The target is a bacterial SnoaL-like domain-containing protein.

Target sequence: MADATTADVQHAIDALIRAFGEHDTAAYFEAFSPDATFVFYTHPVPLPSRDAYRALWTEWESDGFRVLACRSSEQCVTFPAPDVAVLTHRVGTTVRDSTGTVELDERETILFRRRDDSGWIAVHEHLSPQSGPAV

Starting nanobody, numbered sequentially along the chain: QVQLVESGGGLVQPGGSLRLSCAASRSPFGIYEMGWYRQAPGKERESVASHLNDGSTNYADSVKGRFTISRDNAKNTVYLQMNSLKPEDTAVYYCTTIKLLNNKRSWGQGTQVTVSS

Computed backbone of the complex, before any changes:
Amino acid sequence: MADATTADVQHAIDALIRAFGEHDTAAYFEAFSPDATFVFYTHPVPLPSRDAYRALWTEWESDGFRVLACRSSEQCVTFPAPDVAVLTHRVGTTVRDSTGTVELDERETILFRRRDDSGWIAVHEHLSPQSGPAV
Amino acid sequence: QVQLVESGGGLVQPGGSLRLSCAASRSPFGIYEMGWYRQAPGKERESVASHLNDGSTNYADSVKGRFTISRDNAKNTVYLQMNSLKPEDTAVYYCTTIKLLNNKRSWGQGTQVTVSS
């Protein structure tokens, strides 16, 4: 049984994935709270806010960074509290920058919190390689 | 492309020390290993030290125990502390990166280290 809460979270998930895959910077960053935090294996330090991530994204774009495609699979959504959702999924991402195009196979966790109006907003993202660190 | 800026080279007497720095000019997308190569007059460019993504380090046998590589991730900067310098350490030292996602290598402009009495 899918209830309205599960459908609302799935809508937020789908919008975030679509915005990222389309490299829609405005829509992508609006999916995150201002105080969201990020841990990316592709960056050496945790990012403490949405603005910190957006600044990094802008630096990437200055080097030609673009997301060309994003495919989500193996989604698992759990609710450790009524206003908190946890997505885990496998992500196939195609990115380009000045060094060329790369296909990435990743595992991602995104935490969502219920907003007091009607939606769900991402508050934390942890990203890792699917098969462990590349060496 | 990542632009690499080396500093800290110079002239030093045998037994002396120098600290080389290499800063990336911006934070490009991807995972980068950073390291140092050197090229002495009339010789091939050779690896000196590297700082791997997992925090481990590698050194050429000729510098083990004398040189230390370290990395400040917040500054996108790698350092080479060179102690107990010998005339055979005289070379142009190049900072280098490898983007692990596609094995693309980039080089700095080089900094001269001269060990002479």

All structures and effects on binding described here are computed estimates, and none has been measured.

In the first trial, N102->G in CDR3 of the binder is expected to weaken binding. The asparagine hydrogen-bonds to target T99, including its backbone, whereas the glycine variant has no reliably placed complex. Glycine removes the amide and makes the loop more flexible, and either effect could contribute. The starting design remains the parent sequence.

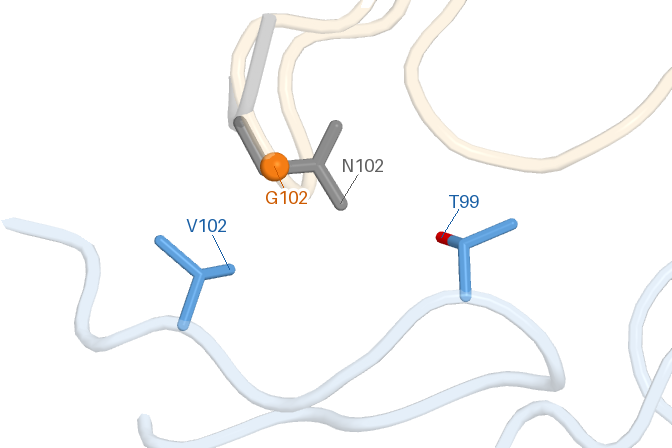
N102->G beside target T99 and V102, with the old side chain in gray, the new one in orange and target residues in blue. Here and below, any dashes link polar atoms that lie close in one sampled model; only those that persist from model to model count as bonds in the text.

Predicted affinity after K99->N, also in CDR3, stands above that of the parent sequence. The lysine forms a salt bridge with target D97 and both hydrogen-bonds to and packs against target T99, which the asparagine only grazes. The binder shifts: its R26 gains contacts with target L56 and W60, and its P28 with W60. Meanwhile, binder S27 loses a backbone hydrogen bond to target E59, and binder F29 leaves target T42 and W60. The shorter, neutral side chain may allow a better overall seating. The change is carried forward.

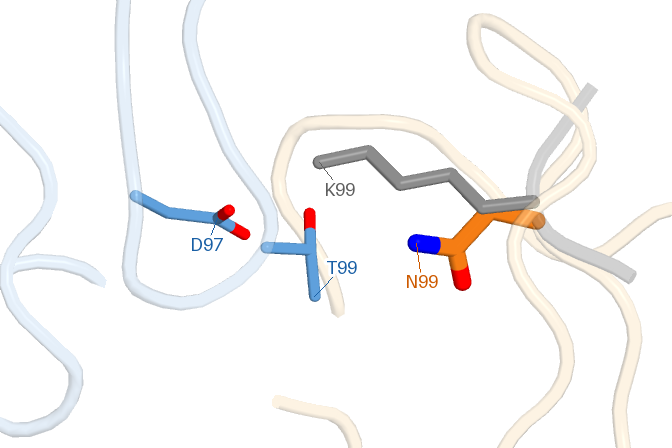
K99->N with target D97 and T99.

If the binder undergoes K104->Q in CDR3, its complex is predicted to form much less readily. The lysine lies against target T99, and with glutamine no dependable binding arrangement emerges. Lysine's long aliphatic stem or its charge may matter, although this contact alone hardly explains so large an effect.

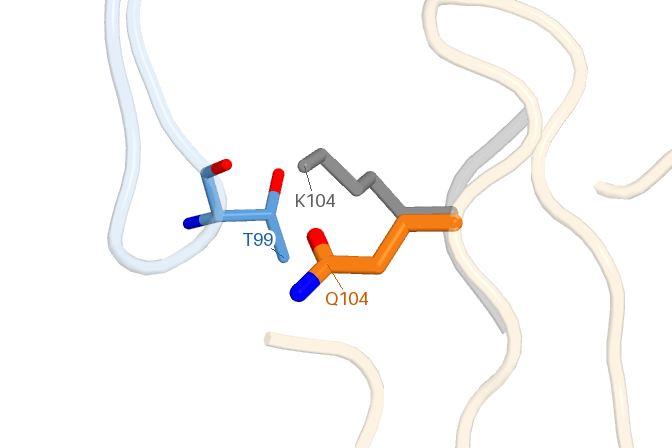
K104->Q near target T99, with the variant superimposed on the earlier pose.

If P28->V in CDR1 and R105->E in CDR3 are made together, binding is likely to be better. Valine packs against target W60, F65 and D97, just as proline does, and neither residue at binder position 105 touches the target consistently. Binder L100 gains contact with target T42. This trial cannot apportion the gain between the changes, and both enter the parent sequence.

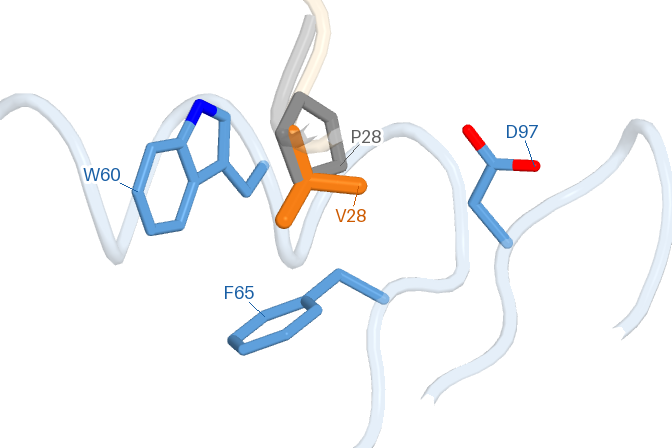
P28->V with target W60, F65 and D97.

V28->L and L101->M, when placed in the parent sequence, shift predicted binding very unfavorably. Binder V28 sits against target W60, F65 and D97, while L101 in CDR3 covers target Y41, T42 and L104. The variant cannot be positioned with confidence. Both replacements are hydrophobic, which suggests that shape matters, but either could be responsible.

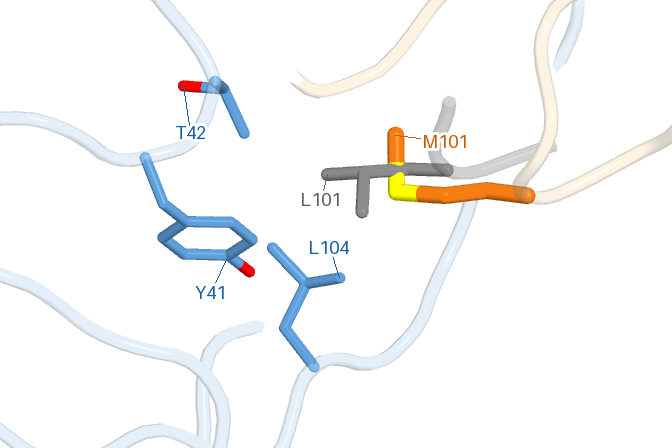
L101->M near target Y41, T42 and L104, with the variant superimposed on the earlier pose.

L101->Q is expected to weaken binding greatly. Leucine's packing against target Y41, T42 and L104 gives way to an uncertain pose. A polar amide is probably a poor substitute for a branched hydrocarbon on this largely nonpolar patch.

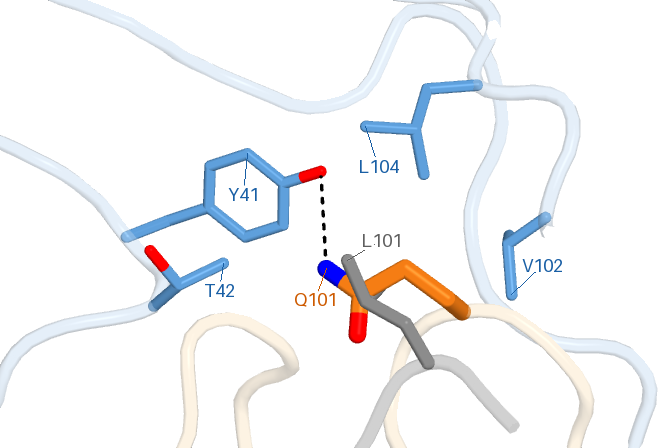
L101->Q with target Y41, T42, V102 and L104.

Computed affinity after N102->Q falls far below that of the parent sequence. The asparagine hydrogen-bonds to target T99, and the glutamine variant yields no convincing complex. Because the amide is retained and only a methylene is added, the site appears to require a precise reach.

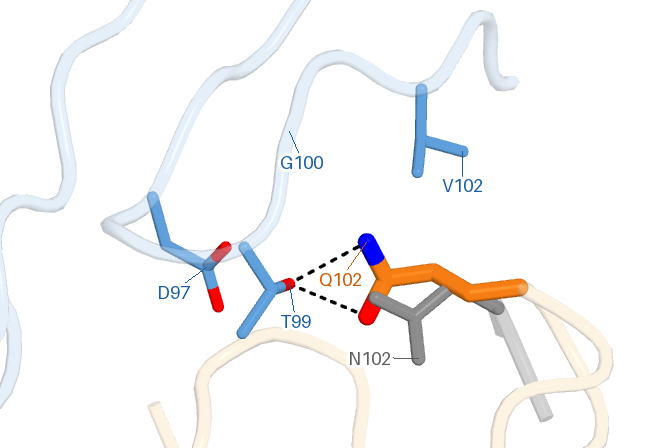
N102->Q with target D97, T99, G100 and V102.

With L100->F in CDR3, the complex is predicted to form much less readily. Leucine packs against target Y41 and T42, whereas phenylalanine keeps only T42. The larger, rigid ring presumably cannot settle against both.

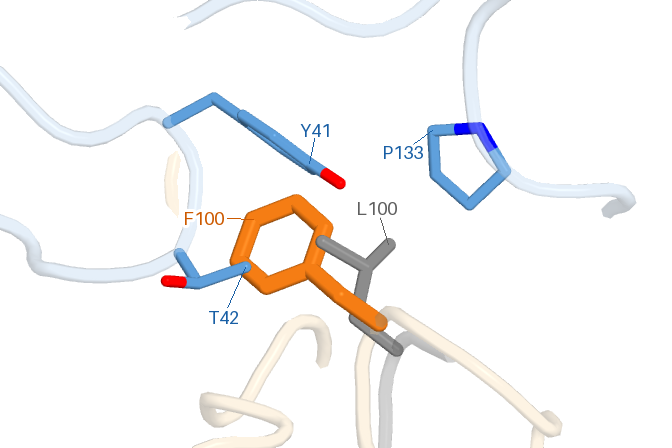
L100->F with target Y41, T42 and P133.

If the reversion V28->P is made, binding is likely to be comparable. Both compact side chains contact target W60, F65 and D97. Since E105 is still present, the earlier paired gain probably comes mainly from R105->E, through an effect that direct contacts do not explain. The parent sequence keeps valine.

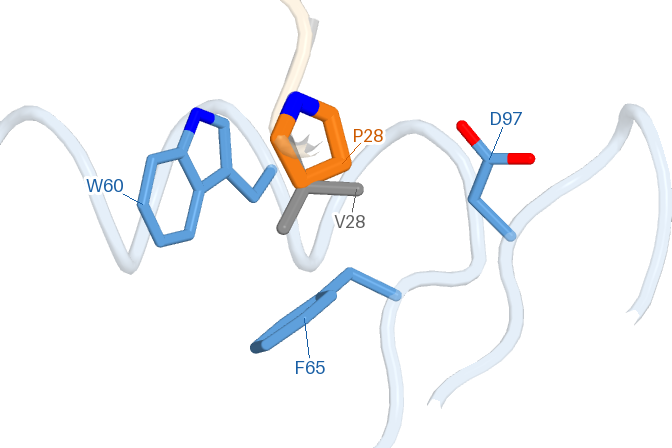
V28->P with target W60, F65 and D97.

V28->I shifts predicted binding unfavorably. Isoleucine touches target D63 in place of W60, F65 and D97, and neighboring binder F29 loses its packing on target R96. Even one extra carbon seems too much for the space that valine and proline occupy.

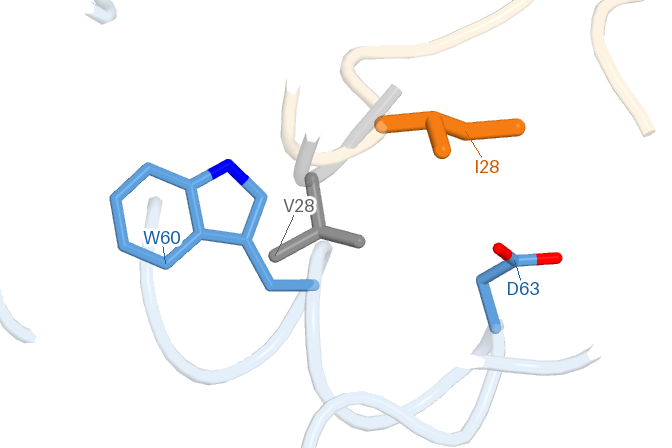
V28->I with target W60 and D63, the old binder superimposed on the new pose.

Together, V28->H and G30->L in CDR1 are expected to weaken binding sharply. In the parent sequence, valine rests on target W60, F65 and D97, and glycine just brushes target T42. The variant has no well-defined placement. Both changes add bulk, and this trial does not separate their effects.

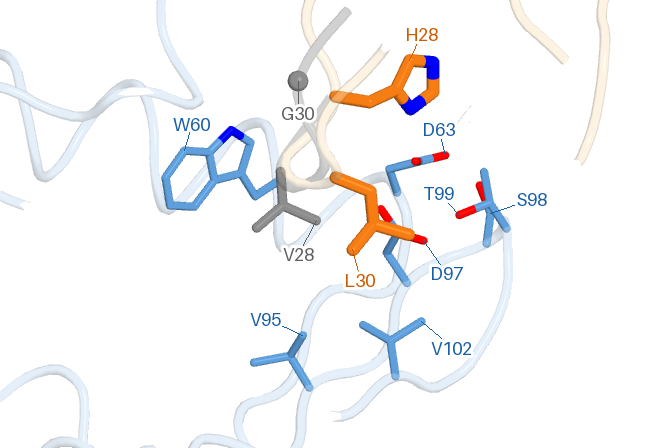
V28->H and G30->L with target W60, D63, V95, D97, S98, T99 and V102.

Modelled affinity after N102->H stands far below that of the parent sequence. Asparagine's hydrogen bond to target T99 is replaced by no trustworthy arrangement. Histidine can also form hydrogen bonds, so, together with glycine and glutamine, it points to a need for asparagine's particular size and geometry.

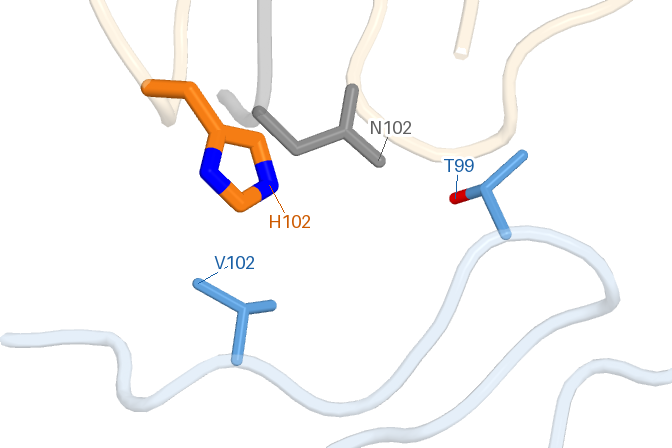
N102->H with target T99 and V102.

If the binder undergoes G30->L alone, its complex is predicted to form much less readily. Glycine makes only marginal contact with target T42, yet leucine leaves the pose unresolved. There may be no room for a side chain, or the loop may need glycine's backbone freedom. This change could account for the loss in the pair with V28->H, so the effect of that histidine remains unknown.

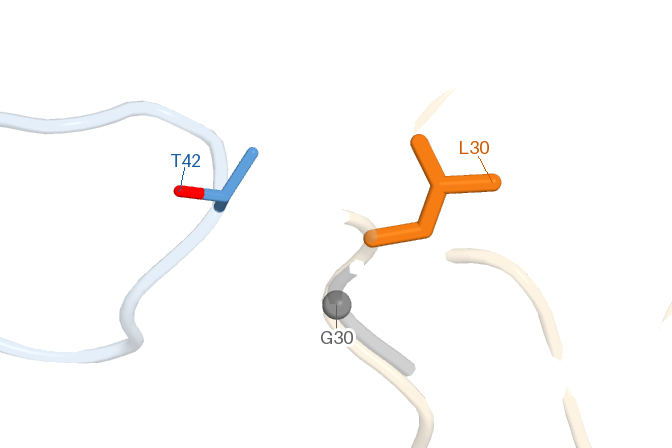
G30->L beside target T42.

If the reversion N99->K is made, binding is likely to be much poorer. Where asparagine scarcely reaches target T99, lysine hydrogen-bonds to it and forms salt bridges with target D63 and D97. However, binder V28 loses contact with target D97, and binder L101 with target Y41. In agreement with K99->N, the exposed charge pairs seem to be worth less than the packing they disturb.

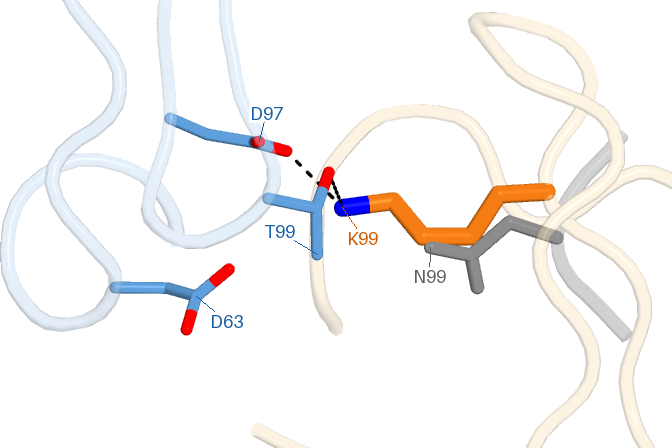
N99->K with target D63, D97 and T99.

S27->K, when placed in CDR1 of the parent sequence, shifts predicted binding very unfavorably. Serine lightly touches target T42, W60 and D97, whereas lysine lies along target L56 and E59, and the binder moves. Its F29 gains target W60 and F65, but its V28 trades W60 for D63, and its R26 loses both packing on L56 and a backbone hydrogen bond to E59. The long side chain apparently pulls the loop out of its preferred register.

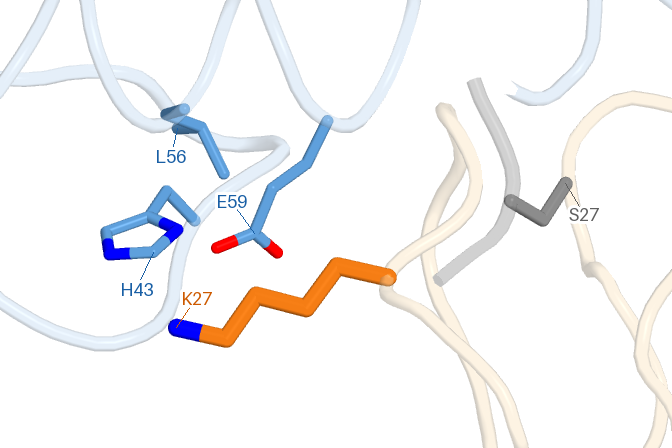
S27->K with target H43, L56 and E59, the old binder superimposed on the new pose.

R26->N in CDR1 is expected to improve binding. Arginine packs against target H43, L56 and E59, forming a salt bridge and a backbone hydrogen bond with E59. Asparagine gives up H43 and replaces the salt bridge with a hydrogen bond, while keeping the other contacts. A short amide may engage this helix with less loss of side-chain freedom. The change is carried forward.

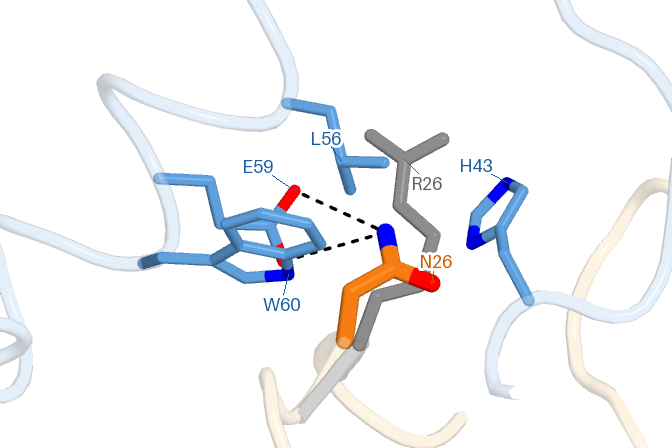
R26->N with target H43, L56, E59 and W60.

The best design carries R26->N, P28->V, K99->N and R105->E. It is predicted to bind far better than the starting nanobody, with a confidently modelled interface.

Final sequence: QVQLVESGGGLVQPGGSLRLSCAASNSVFGIYEMGWYRQAPGKERESVASHLNDGSTNYADSVKGRFTISRDNAKNTVYLQMNSLKPEDTAVYYCTTINLLNNKESWGQGTQVTVSS

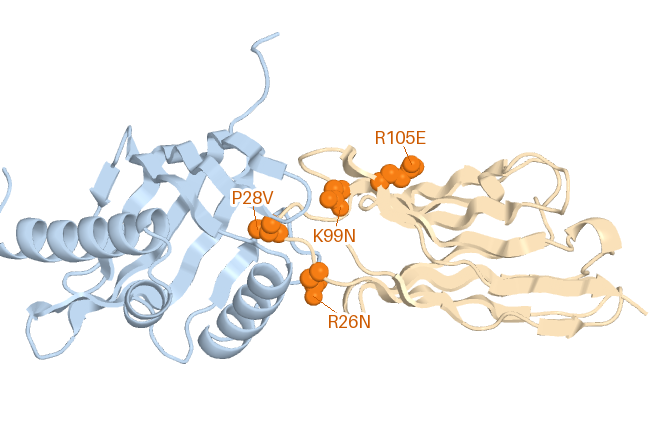
The final complex, with the target in pale blue, the binder in pale orange and side chains that differ from the start as orange spheres.

Against this target, the predictions favor close fit over added bulk or salt bridges. In CDR1, they favor asparagine at binder position 26 against target L56 and E59, and compact valine or proline at 28 against target W60, F65 and D97. Positions 27 and 30 are best left as serine and glycine. Binder F29 covers target V95, R96, D97 and V102, while framework Q1 meets target D63, S98 and T99 and framework N73 meets target P44, although none of these three binder residues is varied.

In CDR3, the predictions favor leucines at binder positions 100 and 101 on target Y41 and T42, with the second also reaching target L104. Binder N102 and K104 supply a short amide and a long basic side chain at target T99. Asparagine is preferred at binder position 99 and probably glutamate at 105, despite little or no direct contact. They disfavor larger residues at binder positions 27, 28 and 30, lysine at 99, phenylalanine at 100, glutamine at 101 or 104, and every tested replacement of N102.